# Reading a Nanobody Interface, Mutation by Mutation

Let's begin with an aspartate. It sits in a loop of our target, a transcriptional activator from Bacillaceae, offering a partner both its negative charge and its backbone. Facing it is a nanobody.

Here is the target: MNQKQLVVRHRLRELMVAHDIPSVQELSRRTGIYYATLLNFYHNKFNTFNNRTIATLCEFFDCRIDELIYLDKKELCGA

And here is our starting binder: QVQLQESGGGLVQAGGSLRLSCTTSGFTSRIFILSWFRQAPGEEREFVGAIRVLFDRTDYADSVKGRFTISRDNAKNTFYLQMNSLKTEDTAVYYCAASKKTRRSITSEEAYDYWGQGTQVTVSS

Co-folded model of the target and the binder:
Amino acid sequence: MNQKQLVVRHRLRELMVAHDIPSVQELSRRTGIYYATLLNFYHNKFNTFNNRTIATLCEFFDCRIDELIYLDKKELCGA
Amino acid sequence: QVQLQESGGGLVQAGGSLRLSCTTSGFTSRIFILSWFRQAPGEEREFVGAIRVLFDRTDYADSVKGRFTISRDNAKNTFYLQMNSLKTEDTAVYYCAASKKTRRSITSEEAYDYWGQGTQVTVSS
Repeated sequence: MNQKQLVVRHRLRELMVAHDIPSVQELSRRTGIYYATLLNFYHNKFNTFNNRTIATLCEFFDCRIDELIYLDKKELCGA
Repeated sequence: QVQLQESGGGLVQAGGSLRLSCTTSGFTSRIFILSWFRQAPGEEREFVGAIRVLFDRTDYADSVKGRFTISRDNAKNTFYLQMNSLKTEDTAVYYCAASKKTRRSITSEEAYDYWGQGTQVTVSS
């Protein structure tokens, strides 16, 4: 039997493609969010970041919060 | 280059059911929102409902909630509007519309880049 742990995932790459944003550098320039902050987001390293970053990205992409971040189940099999 | 084609309209008695289809073709980029609108003679188009494809999240106008259901079949590039418990007030030309971007506001016509030509639904009493 597989155990599953909830993890937060993101759709930043898909939103960037849909809105014609070719790089995290361009996203940083367009939103004013520091490049390092966006890289941490992009690489699933956002254990801590402020709600302003989430709000700015949702406003920029004109999306719902669950289109940007969501809960998923991670399989804990054999790892 | 994106094309939308509605089908499945027709004449049905009040209380009956009908399923409309919206077949999509020509996509080089993905659709993020598919919606249905309707227009009765002499009226403006009104929002019926939409599906946001990222999680298949659906939203409906209050006038059709509980009676209409939107679904999709990705293998056939087709979206459906299942209409149950039809009323004479549901008589209209039904249009599907699509957006290639995420949109928080989905009920206005300006949210959608592509429109089908419409299919007539007539509900007799």

Numbering runs sequentially along each chain, not by an antibody scheme. Every structure and outcome you'll meet comes from computation, with nothing measured at the bench. Each trial mutates the current lead, the best design so far.

## Trial 1: R52Y+R104H

The binder's Arg52, in CDR2, lies against target Arg64 and forms a salt bridge with Glu67. Its Arg104, in CDR3, touches target Cys63 and holds our aspartate, Asp62, by salt bridge and backbone hydrogen bonds.

The predicted binding outlook for R52Y+R104H is strongly negative. No reliable complex emerges. Losing the salt bridges is a plausible cause, but we can't separate the mutations.

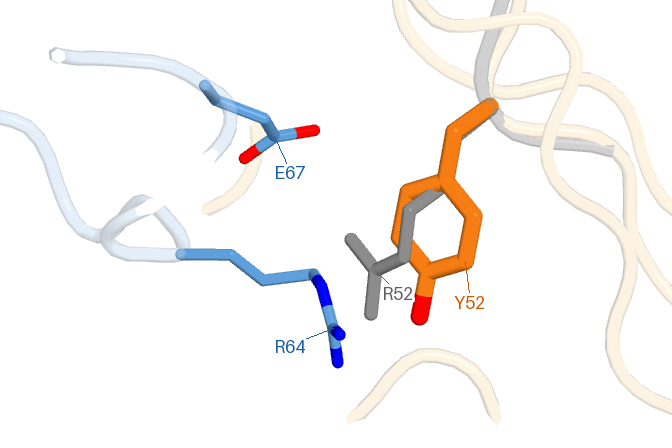
R52Y laid onto the earlier pose, with the old side chain gray, the new one orange, and target Arg64 and Glu67 blue. Dashes in these pictures mark polar contacts in a single prediction; the discussion ignores those that don't recur across predictions.

## Trial 2: L54I+F55Y

In CDR2, Leu54 rests against target Arg11 and Glu67, and Phe55 against target Arg11, Asp66 and Tyr70.

This variant's affinity is estimated to be lower than the current lead's. Its placement is uncertain, so contacts can't tell us whether the shifted branch or the added hydroxyl is responsible.

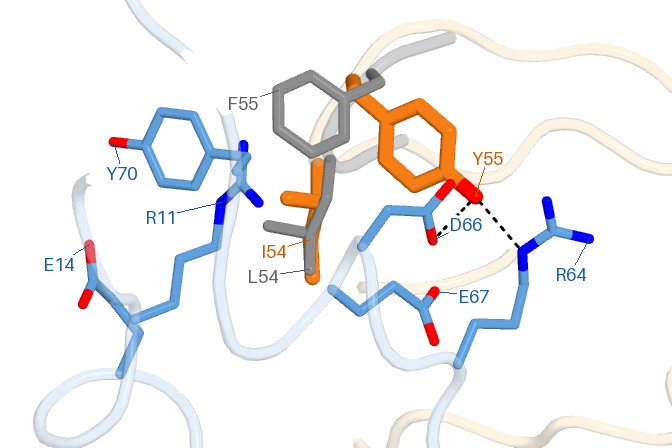
L54I+F55Y near target Arg11, Asp66, Glu67 and Tyr70.

## Trial 3: T102M

Now to CDR3. Thr102 nestles against target Leu15 and Cys63, hydrogen bonding to His19 and the backbone of Phe61.

The sequence containing T102M is predicted to bind more loosely. We get no dependable pose, but methionine lacks the hydroxyl that presumably anchors threonine.

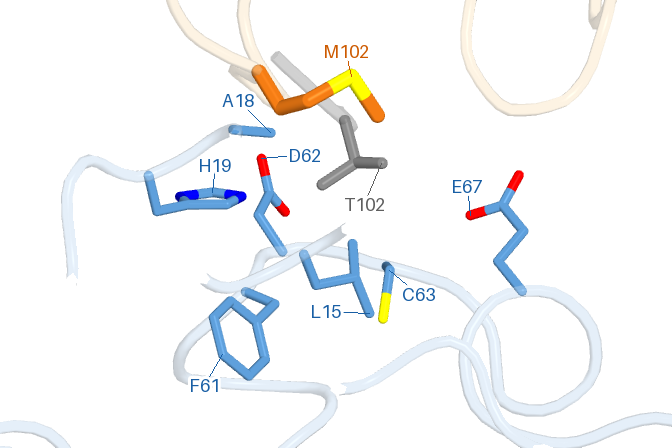
T102M among target Leu15, His19, Phe61 and Cys63.

## Trial 4: R30Y

Arg30, in CDR1, only grazes the target's Glu14.

The R30Y mutation compromises predicted affinity. Tyrosine finds no lasting contact with the target. Perhaps arginine helps through its attraction to the glutamate, since charges can act without close packing.

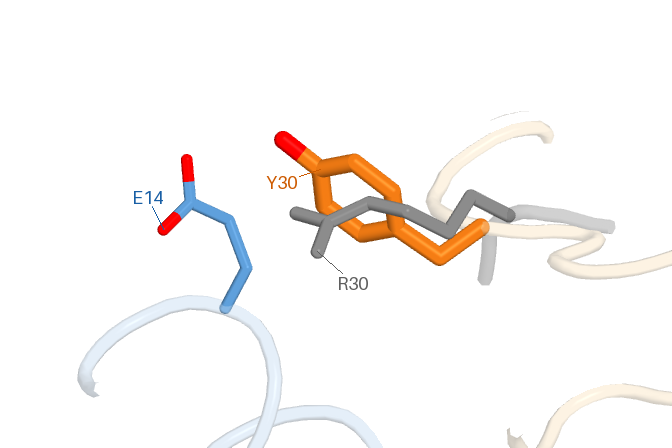
R30Y near target Glu14.

## Trial 5: F55W+T102N

Here the binder's ring against target Arg11, Asp66 and Tyr70 grows, while its threonine bonded to target His19 and Phe61 becomes asparagine.

The computed outlook for binding is very poor, and no convincing pose appears. Tryptophan may be too bulky, or asparagine's amide may not reproduce threonine's bonding geometry.

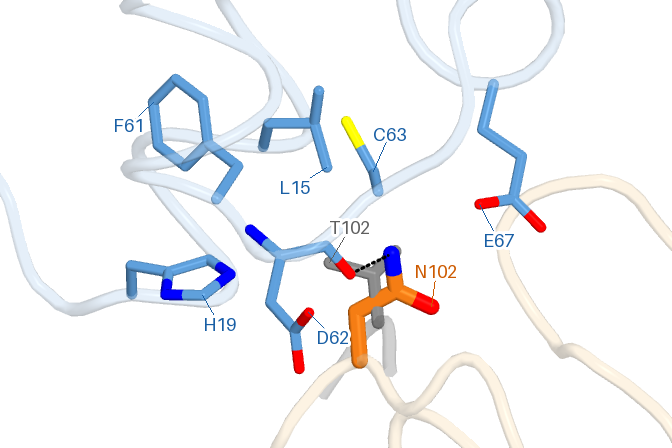
T102N among target Leu15, His19, Phe61 and Cys63.

## Trial 6: F32M

Back in CDR1, Phe32 leans on Ala18, in a target helix.

The F32M variant's estimated affinity is higher, and it becomes the current lead. Methionine keeps the Ala18 contact, and its flexible chain may fit that small nonpolar spot better than a rigid ring. Elsewhere, binder Phe55 leaves target Tyr70, and binder Arg57 loses its salt bridge to target Asp66, so contacts alone don't explain the gain.

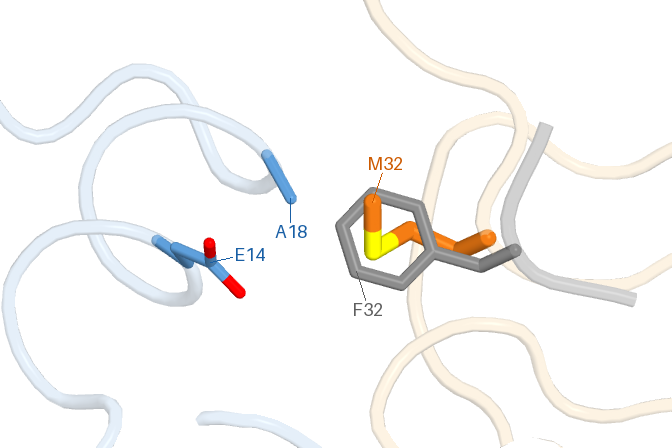
F32M beside target Glu14 and Ala18.

## Trial 7: F55Y

In this lead, the binder's Phe55 touches only target Arg11. What does adding a hydroxyl do by itself?

The sequence containing F55Y is expected to bind more tightly, and we carry it forward. Tyrosine contacts target Arg11, Asp66 and Glu67 and hydrogen bonds to Arg64 and Asp66. A group that both donates and accepts seems to suit this charged patch. That casts suspicion on L54I in trial 2, although the background has changed.

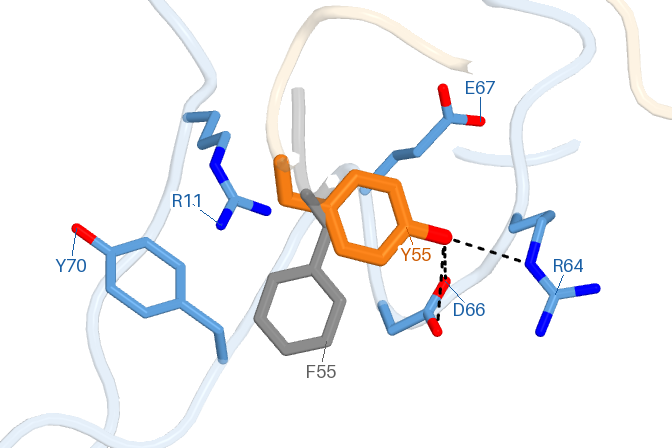
F55Y among target Arg11, Arg64, Asp66 and Glu67.

## Trial 8: M32A

Next, the binder's Met32, lying against target Ala18, is trimmed to a methyl group.

M32A severely compromises modelled affinity. Alanine makes no stable target contact, and binder Arg57 comes away from target Arg64. Position 32 apparently needs enough length to reach the helix.

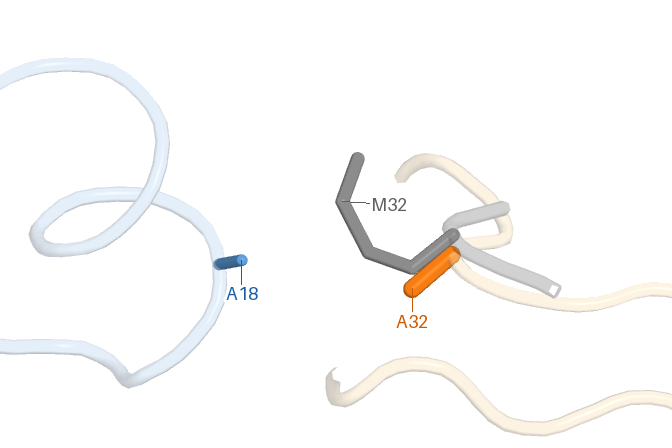
M32A opposite target Ala18.

## Trial 9: R52N+R104K

We return to the binder arginines paired with target Glu67 and Asp62. The first becomes neutral, while the second stays positive.

The predicted binding outlook is strongly negative, with no trustworthy pose. A charge at 104 evidently isn't enough in this pair. As in trial 1, either arginine, or both, could matter.

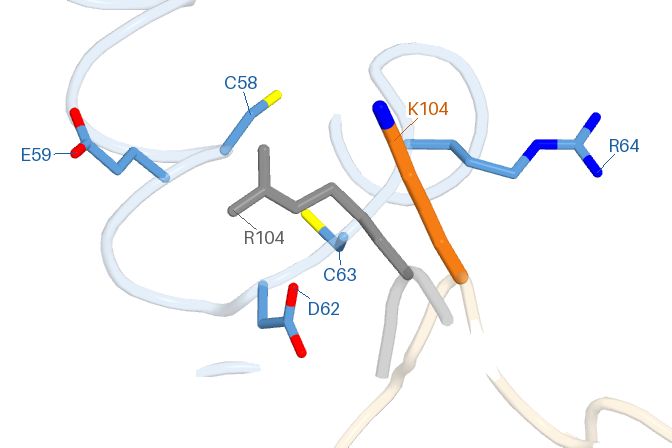
R104K near target Asp62, Cys63 and Arg64.

## Trial 10: T102K

The binder's Thr102 retains its contacts with target Leu15, His19, Phe61 and Cys63, and its backbone now also bonds to His19.

The T102K variant's affinity is estimated to be far below the current lead's. The complex is poorly defined. Lysine removes the hydroxyl and probably brings a charge into a partly nonpolar niche.

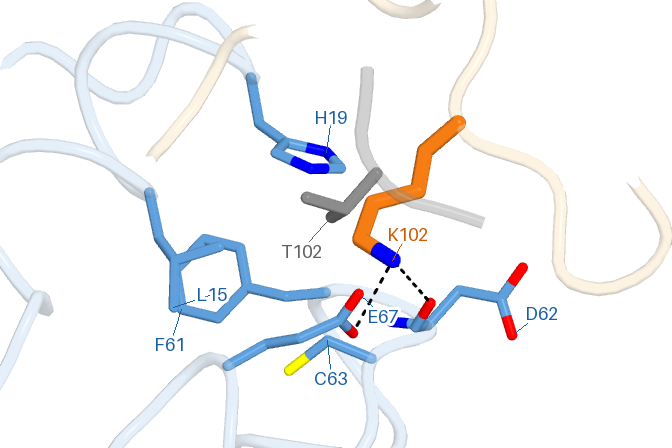
T102K among target Leu15, His19, Phe61 and Cys63.

## Trial 11: R57Q

Arg57, in CDR2, lies against target Arg64, positive beside positive. Glutamine is neutral.

The sequence containing R57Q is predicted to bind more loosely. Glutamine merely brushes Arg64, so the lost packing may outweigh any relief from repulsion.

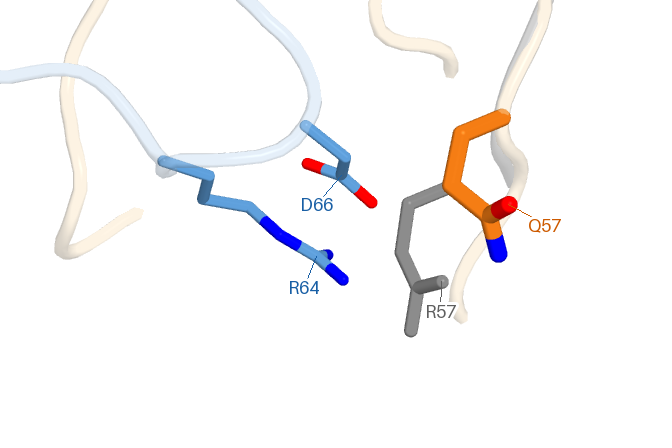
R57Q near target Arg64 and Asp66.

## Trial 12: R57W

The same binder arginine, still against target Arg64, now gives way to a broad aromatic side chain.

R57W sharply reduces computed affinity. Tryptophan touches target Arg64, Asp66 and Glu67, but notice its neighbours. Binder Tyr55 loses its packing and hydrogen bond with Asp66 while gaining a bond to Glu67's backbone, and binder Arg52 no longer rests on Arg64. The bulk probably disrupts CDR2's fit.

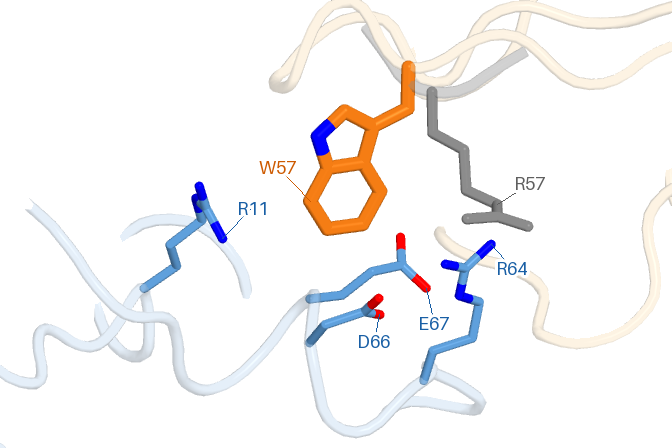
R57W among target Arg11, Arg64, Asp66 and Glu67.

## Trial 13: T102I

Isoleucine keeps the branched shape of binder Thr102, which sits against target Leu15 and Cys63 and bonds to His19 and Phe61.

The modelled outlook for binding is much worse. Without a reliable pose, we can only infer that extra hydrocarbon is a poor substitute for the hydroxyl.

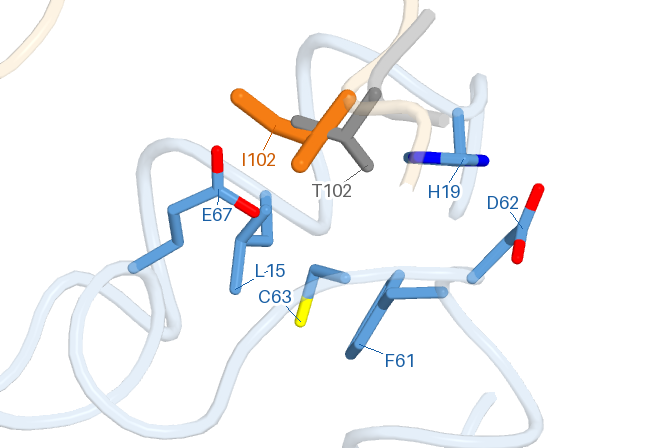
T102I among target Leu15, His19, Phe61 and Cys63.

## Trial 14: Y55V+R57S

Two CDR2 side chains shrink together. Tyr55 touches target Arg11, Asp66 and Glu67 and bonds to Arg64 and Asp66, while binder Arg57 sits against Arg64.

This variant's affinity is estimated to be higher, making it the current lead. Valine contacts Asp66 and Glu67, serine hydrogen bonds to Arg64, and binder Leu54 now reaches target Leu15. Serine may succeed where glutamine didn't by replacing repulsion with a bond, and the smaller pair may let the loop settle closer. Neither mutation can take the credit alone.

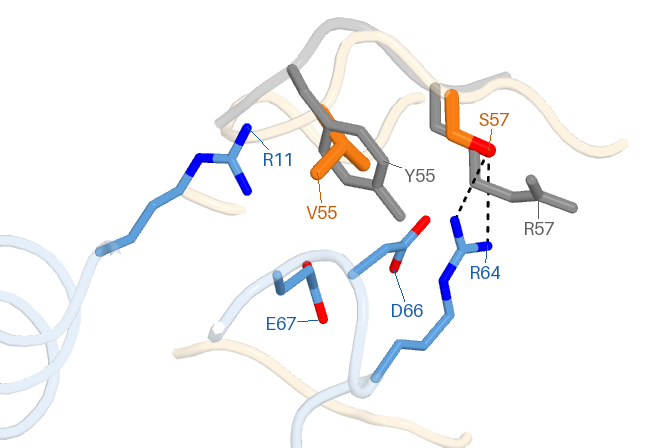
Y55V+R57S among target Arg11, Arg64, Asp66 and Glu67.

## Trial 15: T102V

Valine nearly matches binder Thr102 in size, with a methyl replacing the hydroxyl that bonds to target His19 and Phe61.

The sequence containing T102V is expected to bind less tightly. Valine touches target Leu15, Cys63 and Glu67, but the hydrogen bonds vanish. So do those from binder Ser57 to target Arg64 and from binder Arg103 to target Asp62. Binder Arg104 gains contact with target Arg64 and a bond to Cys58's backbone, apparently too little to compensate. With shape preserved, the evidence points to the hydroxyl.

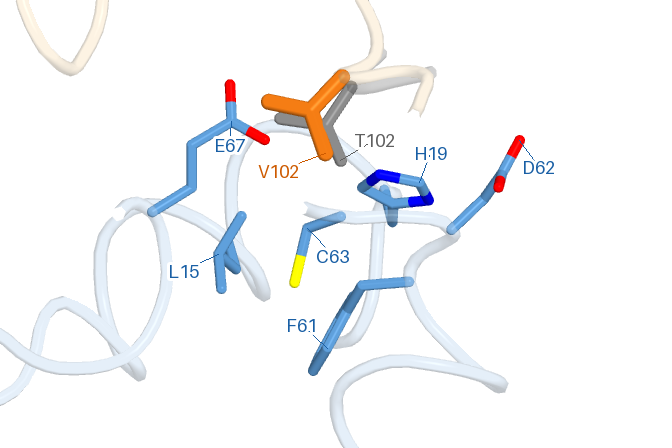
T102V among target Leu15, His19, Phe61, Cys63 and Glu67.

## Trial 16: T102M+R104Y

This CDR3 pair replaces Thr102, bonded to target His19 and Phe61, and Arg104, salt-bridged to target Asp62.

Together the mutations compromise predicted affinity. Methionine contacts target Leu15, His19, Cys63 and Glu67, and tyrosine contacts Asp62, Cys63 and Arg64. Both keep their backbone hydrogen bonds, but the hydroxyl's bonds and the salt bridge disappear. Binder Val55 also leaves target Asp66, and binder Ser57 loses its bond to Arg64. Packing seemingly can't replace those polar interactions.

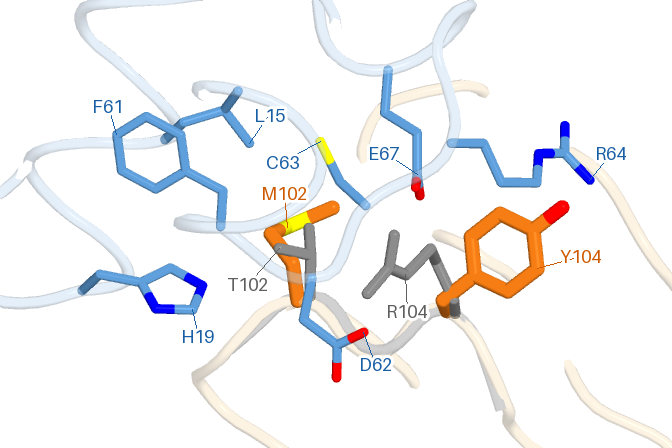
T102M+R104Y near target Leu15, His19, Asp62, Cys63 and Arg64.

## What this target wants

Our best design comes from trial 14. It carries F32M+F55V+R57S relative to the start and is predicted to bind far better, with a confidently modelled interface.

Here is its sequence: QVQLQESGGGLVQAGGSLRLSCTTSGFTSRIMILSWFRQAPGEEREFVGAIRVLVDSTDYADSVKGRFTISRDNAKNTFYLQMNSLKTEDTAVYYCAASKKTRRSITSEEAYDYWGQGTQVTVSS

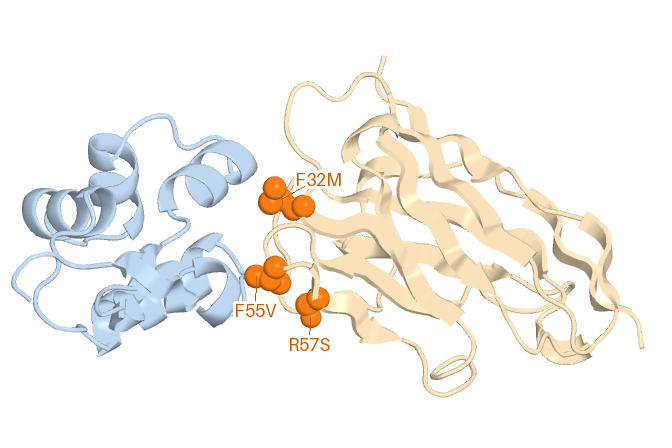
The final complex, with the target pale blue, the binder pale orange, and side chains that differ from the start as orange spheres.

So what do the predictions favor? In CDR3, they favor threonine at 102, its hydroxyl bonded to target His19 and Phe61. Every variant replacing it fares worse. Alongside it, binder Lys101 rests on His19, and the backbones of Arg103 and Arg104 pair with target Asp62. They also favor keeping the salt bridges of binder Arg52 and Arg104, although neither is tested alone.

In CDR1, they favor arginine at 30 and a flexible nonpolar side chain at 32, long enough to reach target Ala18. In CDR2, they favor Leu54 with a compact pair: valine at 55, and serine at 57 bonding to target Arg64.

They argue against bulk at 57, against cutting 32 short, and against trading well-placed hydrogen bonds in CDR3 for extra packing.